# Substitutions in a nanobody against a bacterial HIT domain-containing protein

The target was a bacterial HIT domain-containing protein: MASIFTRIMQGEIPGHFVHDDDQCVVIMTIQPMKPGHVLVIPREEVDHWDDLPEPLYQHLMAVSRRMAKAIKRAFPCQRVGMLIVGLEVPHVHVHLTPLDAMSDIQVENLPMADSADLAAAAETLRAALD

The starting nanobody, numbered sequentially along its chain, was: EVQLVESGGGLVQPGGSLRLSCAASGINFRYYWMSWVRQAPGKGLEWVATINFLDGSTDYVDSVKGRFTISRDNAKKSLYLQMNSLRAEDTAVYYCAASVGPVTPDNLEFLYRGQGTLVTVSS

The two are predicted to dock like this:
């Protein structure tokens, strides 16, 4: 059964894409911790991040680093946080989000963002990527 | 600011052809599903065609299949609709529209839509 992320990548359900390549995509999360929160997601469905094939793992980290720089340019913040959880969706996704305080780190019960706000954030990030 | 600007509409006889264009600005055109929708006088909005940004696949309402062709040029940030074998029923204002997901007759959710270009098919 294809994960929700695979369905987004296949065009079956909506997503706000920031980046796509042969190995991964970057999309806006619909429940952001902070404006600018994205998910870096391999096209291959791997459940546990520590099971990622070495080349794919290295690629995801390179894309994550590039995205973090874009996030800093686009969204003023003290840090870009990086988090992998995987308890709800069995498909690796790397959270990258602006952070200013420990209280910003919330992984449950976050409100749904408005699609127009996500579109604007995605455009801002795309412009910051080069 | 996002702008979608349609052009190429006009008066044409039944059986004729027209090519519609849509110029996009203020967005990264490459990352949007692009569609043509139309509104006949006094009618609701009808989906006509969509082109997927992920793989370039296309889909059309049944009434235009074989007659209309949707295409896009990402470098020029432009969307096109080639309309052949036009019929009186094709008379409408045609809108260019952008979305972040698939479009179907039952789900006409667009993030951006242009001002439209009038196509009149009449003797």
């Amino acid at each position: 059964m294809a994960s929700i992320f695979t369905r987004i990548m296949q065009g079956e359900i909506p997503g706000h894409f920031v980046h796509d390549d042969d190995q991964c995509v970057v999309i806006m999360t619909i429940q952001p911790m902070k404006p600018g929160h994205v998910l870096v997601i391999p096209r291959e469905e791997v459940d546990h991040w520590d099971d990622l094939p070495e080349p794919l793992y290295q690629h995801l980290m390179a894309v994550s680093r590039r995205m973090a720089k874009a996030i800093k340019r686009a969204f003023p913040c003290q840090r870009v946080g990086m988090l992998i959880v995987g308890l709800e969706v069995p498909h690796v996704h790397v959270h990258l989000t602006p952070l200013d305080a420990m209280s910003d780190i919330q992984v449950e019960n976050l409100p749904m963002a408005d699609s127009a706000d996500l579109a604007a954030a995605a455009e801002t990030l795309r412009a910051a990527l080069d | 600011e996002v702008q979608l600007v349609e052009s190429g509409g006009g008066l044409v006889q039944p059986g004729g052809s027209l090519r519609l264009s849509c110029a996009a600005s203020g967005i990264n055109f490459r990352y949007y599903w692009m569609s043509w929708v139309r509104q006949a006088p006094g009618k609701g909005l009808e989906w006509v065609a969509t082109i997927n940004f992920l793989d370039g696949s296309t889909d059309y309402v049944d009434s235009v299949k074989g007659r209309f062709t949707i295409s896009r040029d990402n470098a020029k940030k432009s969307l096109y609709l080639q309309m052949n074998s036009l019929r009186a029923e094709d008379t409408a204002v045609y809108y260019c529209a952008a979305s972040v997901g698939p479009v179907t007759p039952d789900n006409l959710e667009f993030l951006y839509r242009g001002q439209g270009t009038l196509v009149t098919v009449s003797s």

Every structure and effect on binding described here came from computation, not experiment.

## G101L

The predicted effect of G101L, in CDR3, was a reduction in binding. Neither the starting nanobody nor this variant could be placed reliably on the target, so contacts offered no explanation. The starting design remained the parent sequence.

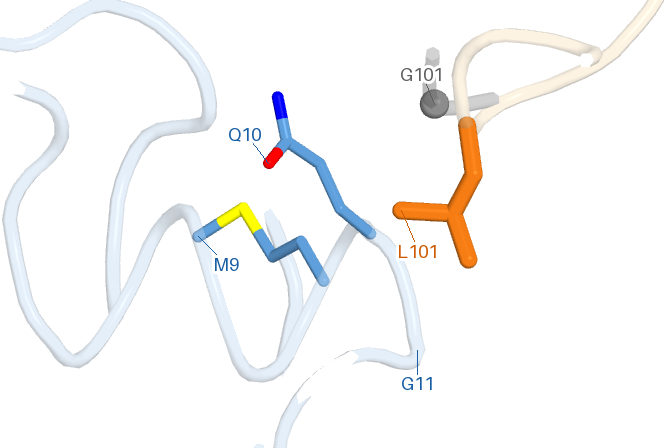
G101L near target M9, Q10 and G11, with the old binder overlaid on the new pose (old side chain gray, new orange, target residues blue). Here and below, any dashes link polar atoms that lie close in one sampled model; the text counts only contacts that most of the models share.

## N28Y+L54I

Introduced together, N28Y+L54I gave a greatly improved predicted affinity, and a defined binding pose emerged. In CDR1, Y28 made a backbone hydrogen bond to target E123 and lay against the helical residues E123, R126 and A127. In CDR2, I54 only grazed target I8 through G11 and F17. This variant alone could not apportion the credit, and both substitutions entered the parent sequence.

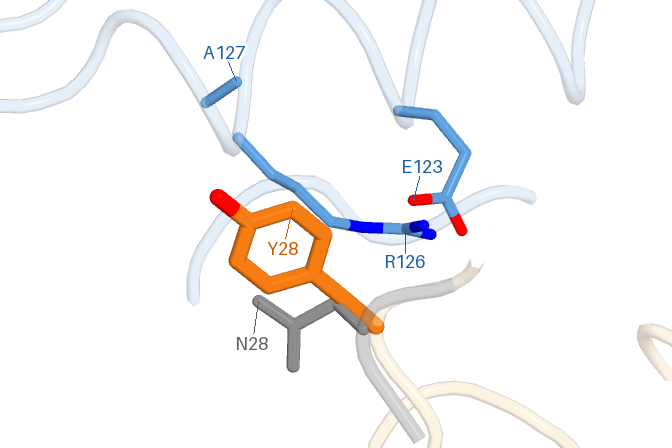
N28Y beside target E123, R126 and A127.

## I27K+I54D

I27K+I54D severely compromised modelled affinity. Binder I27 had rested against target E123, and I54 had sat at the fringe of the interface. With both hydrophobic side chains exchanged for charged ones, the pose became uncertain, and neither substitution was kept.

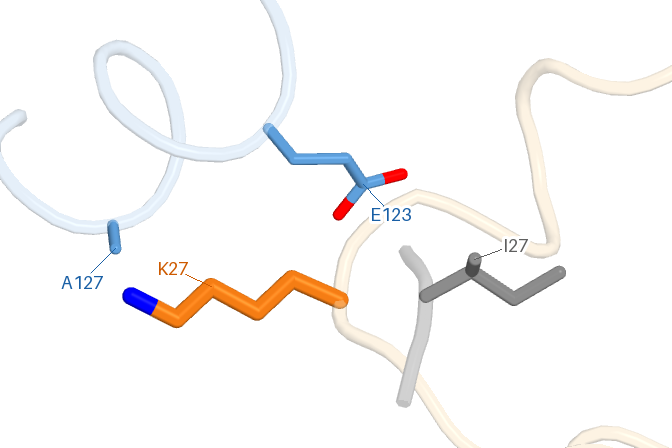
I27K near target E123 and A127, with the variant overlaid on the earlier pose.

## I54D

With I54D alone, computed affinity fell sharply, and no reliable pose remained. Although I54 made only light contact, its target neighbours included the nonpolar I8, M9 and F17, probably poor company for a carboxylate.

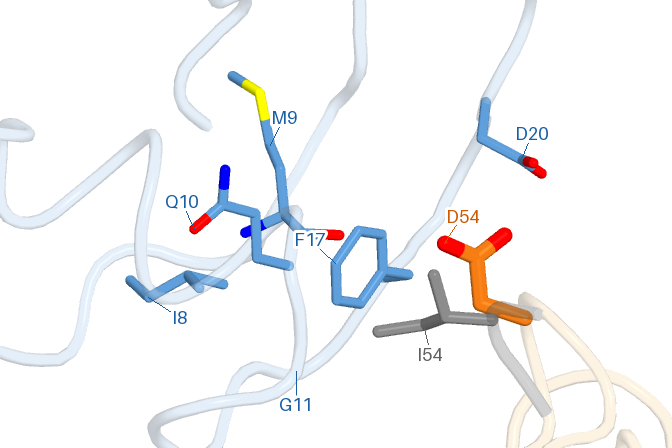
I54D near target I8, M9 and F17, superimposed on the earlier pose.

## G101L with Y28 and I54

The expected effect of G101L in the updated parent sequence was much weaker binding. Binder G101 had just brushed target P14, whereas the leucine variant had no dependable placement. The loop may have needed glycine's small size or backbone freedom.

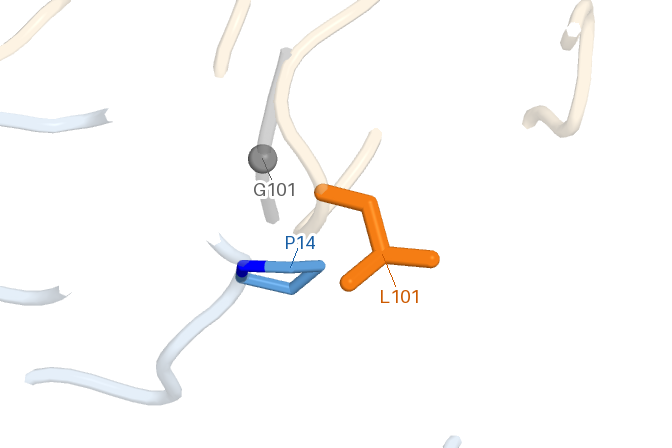
G101L beside target P14, overlaid on the earlier pose.

## Y31W

With Y31W in CDR1, the nanobody was predicted to outbind the parent sequence by a wide margin. Y31 had contacted target F17, V18 and R126. W31 kept those partners and reached H19 and D20 along the target's strand, suggesting that the larger indole ring covered this surface more fully. Binder Y28 also gained contact with target D130. The parent sequence now carried N28Y+Y31W+L54I.

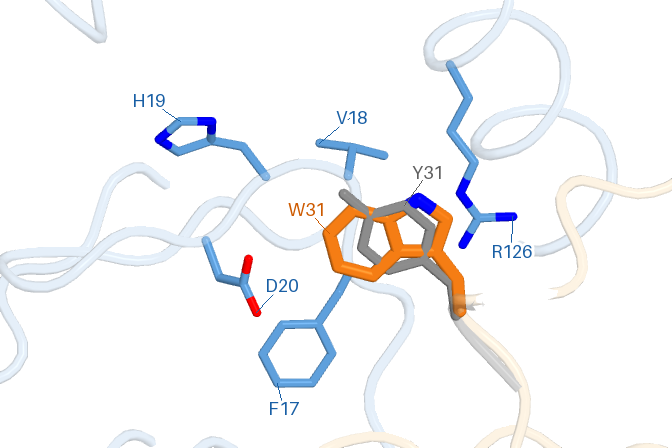
Y31W among target F17, V18, H19, D20 and R126.

## Y28R+P102A

Judged against this parent sequence, the computed effect of Y28R+P102A was a large reduction in binding. Y28 had spanned target E123, R126, A127 and D130, while P102 in CDR3 had leaned on target E12 and I13. The variant lacked a trustworthy pose. Positive charge near target R126 or a loop loosened by losing proline could have been responsible.

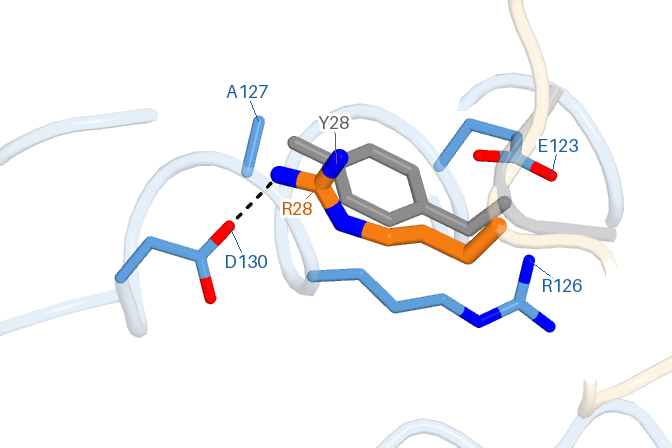
Y28R with target E123, R126, A127 and D130.

## Y28K+I54H

Y28K+I54H gave a badly compromised predicted affinity and left the binding mode unresolved. Lysine removed the Y28 ring and its hydrogen bond to target D130, while histidine put a more polar group near target I8, M9 and F17. Their separate costs were unknown.

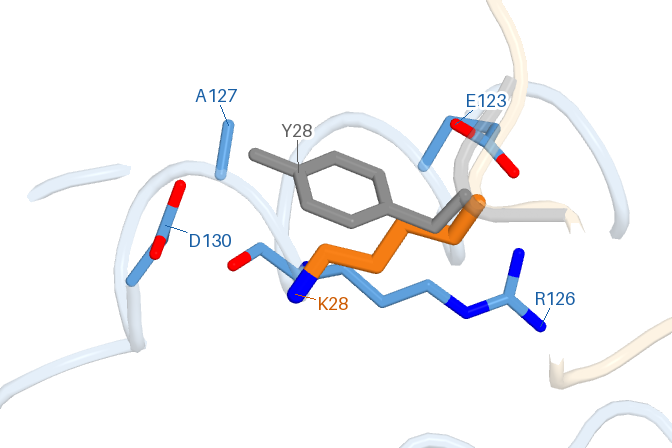
Y28K near target E123, R126, A127 and D130, overlaid on the earlier pose.

## V100L+P102R

The CDR3 pair V100L+P102R greatly impaired modelled affinity. Binder V100 had shared a backbone-to-backbone hydrogen bond with target G15 and nestled against H16, while P102 met E12 and I13 in the same target loop. No convincing pose survived, perhaps because one or both larger side chains disturbed this close fit.

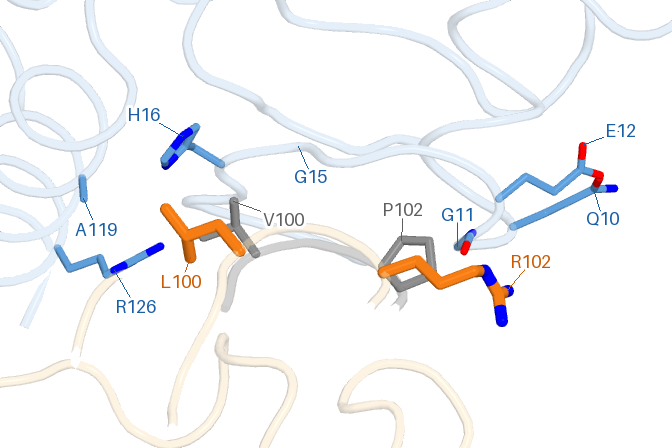
V100L+P102R near target E12, G15 and H16, superimposed on the earlier pose.

## Y28N

With Y28N, which restored the starting residue, predicted affinity fell steeply. The nanobody lost its defined pose despite retaining W31 and I54. This isolated the importance of Y28: asparagine was presumably too small to cover the target from E123 to D130.

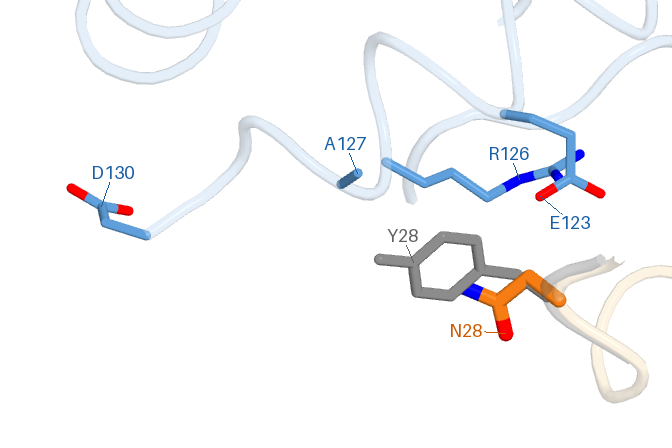
Y28N beside target E123, R126, A127 and D130.

## R30V+L111H

Binding was expected to become much weaker with R30V+L111H. R30 in CDR1 had formed a salt bridge with target D20, and L111 in CDR3 had touched the helical target residue A119. Valine could not pair with the charge and histidine was less hydrophobic than leucine, so either might explain why the variant had no clear placement.

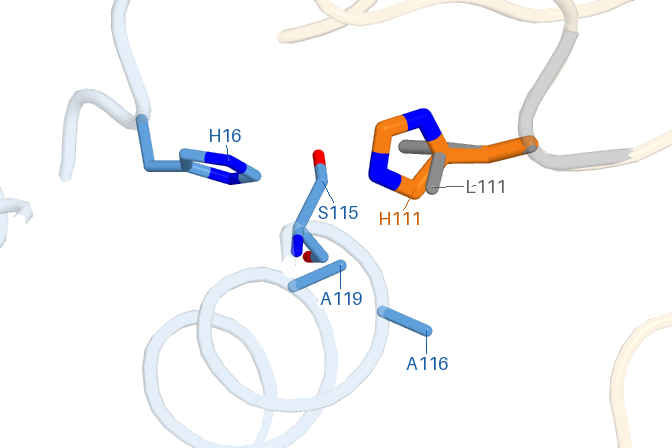
L111H near target H16, S115, A116 and A119, overlaid on the earlier pose.

## Y28I

With Y28I in place, the nanobody fell far short of the parent sequence in predicted binding. I28 kept the backbone hydrogen bond to target E123 and still lay against E123 and R126, but lost A127 and D130, including the hydrogen bond to the latter. Hydrophobicity apparently could not replace tyrosine's reach and hydroxyl group.

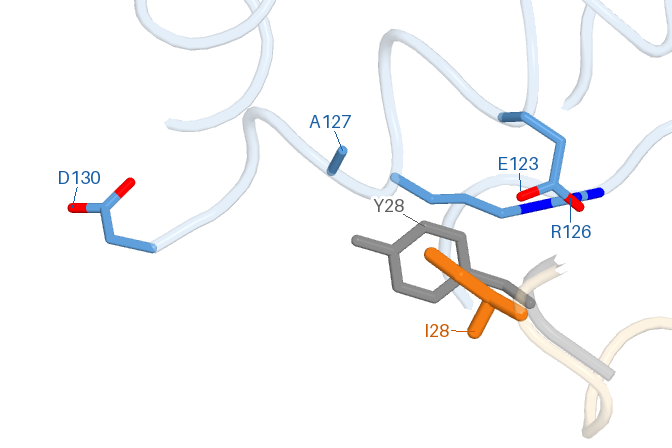
Y28I against target E123, R126, A127 and D130.

## Y28E

The modelled effect of Y28E was a reduction in binding. E28 retained only the backbone hydrogen bond to target E123 and contact with R126. Elsewhere, binder Y32 lost its hydrogen bond to target R126, while binder L111 gained contact with target A116. The contacts did not clearly explain why glutamate cost less than isoleucine.

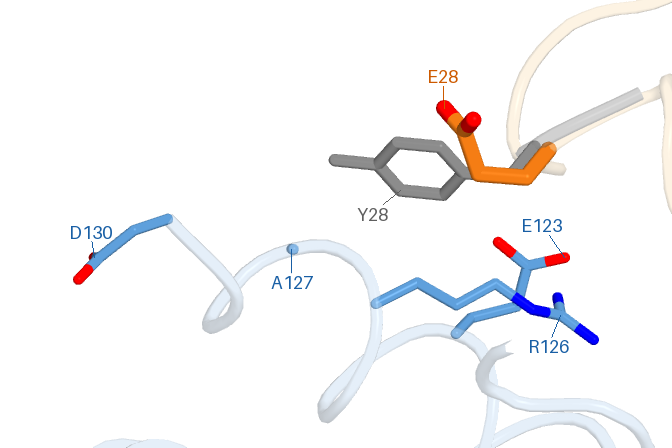
Y28E alongside target E123, R126, A127 and D130.

## Y32H

Introduced into CDR1, Y32H gave a much lower computed affinity. Y32 had pressed against target E123 and hydrogen-bonded to both E123 and R126. The shorter histidine probably could not bridge them, and the variant's pose was uncertain.

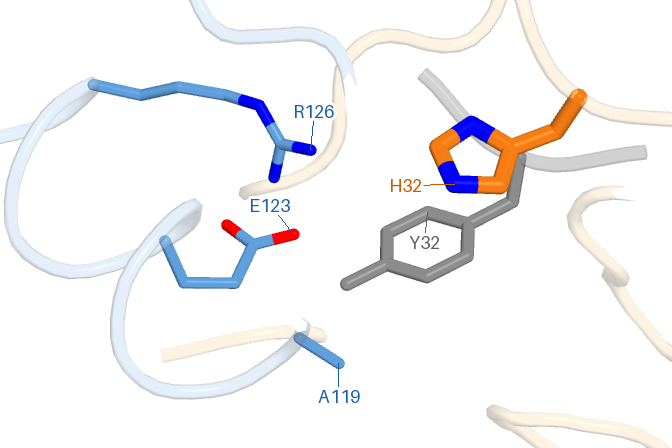
Y32H near target A119, E123 and R126.

## I27N+Y28L

I27N+Y28L heavily compromised predicted affinity, leaving no reliable pose. Both original residues had contacted target E123. Asparagine reduced the nonpolar surface at position 27, and leucine had no hydroxyl to offer target D130, but neither substitution was tested alone.

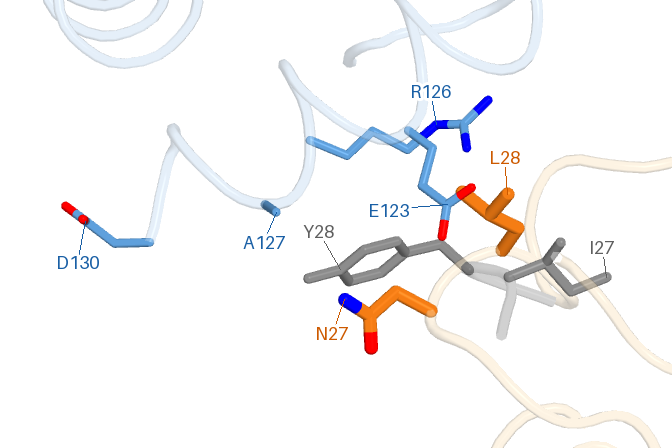
I27N+Y28L with target E123, R126, A127 and D130.

## W31S+P102N

With W31S+P102N, modelled affinity dropped far below that of the parent sequence, and the binding mode was undefined. Serine removed the broad ring that had covered target F17 through D20 and R126, while asparagine replaced the rigid proline beside target E12 and I13. Either loss may have mattered.

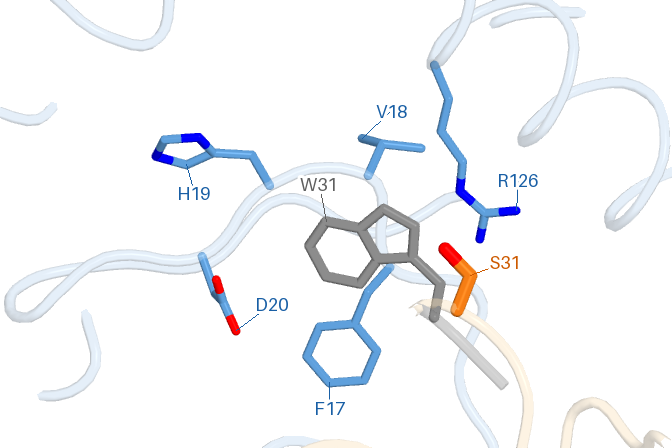
W31S near target F17, V18, H19, D20 and R126, overlaid on the earlier pose.

## N28Y+Y31W+L54I

The best design overall carried N28Y+Y31W+L54I. It was predicted to bind far better than the starting nanobody, with moderate confidence in its modelled interface.

Its sequence was: EVQLVESGGGLVQPGGSLRLSCAASGIYFRWYWMSWVRQAPGKGLEWVATINFIDGSTDYVDSVKGRFTISRDNAKKSLYLQMNSLRAEDTAVYYCAASVGPVTPDNLEFLYRGQGTLVTVSS

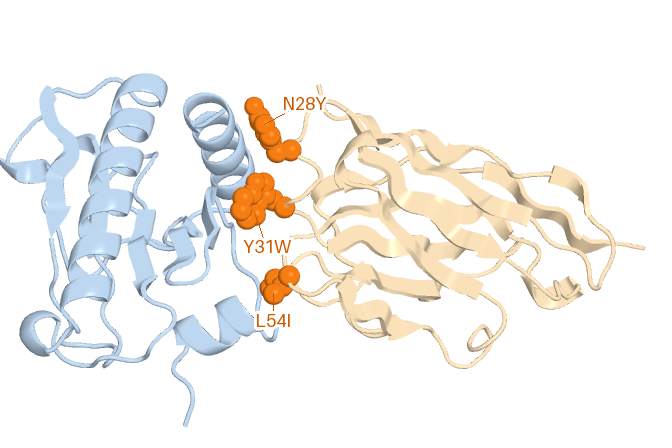
The whole final complex, with the target pale blue, the binder pale orange and the side chains of N28Y+Y31W+L54I as orange spheres.

## What the predictions favored

The predictions favored an aromatic CDR1 spread across the target's helix and strand. Binder position 28 did best with tyrosine, which reached from target E123 to D130, while asparagine, isoleucine and glutamate each fell short. Position 31 preferred tryptophan to tyrosine over target F17 through D20. Position 32 preferred tyrosine to histidine, apparently for its hydrogen bonds to target E123 and R126.

Even lightly contacting positions were selective. Glycine was favored over leucine at 101, and isoleucine over aspartate at 54, although any advantage of isoleucine over the starting leucine was never isolated.

The best design also retained hydrophobic I27 and L111 against the helix, positively charged R30 opposite target D20, and compact V100 and P102 along the target loop from E12 to H16. These were changed only in pairs, so their individual importance remained an inference. Binder W33 and F53, which met target G11 and F17 respectively, were never varied.

Overall, the predictions favored keeping large rings at 28, 31 and 32, and avoiding negative charge at 54 and added bulk at 101.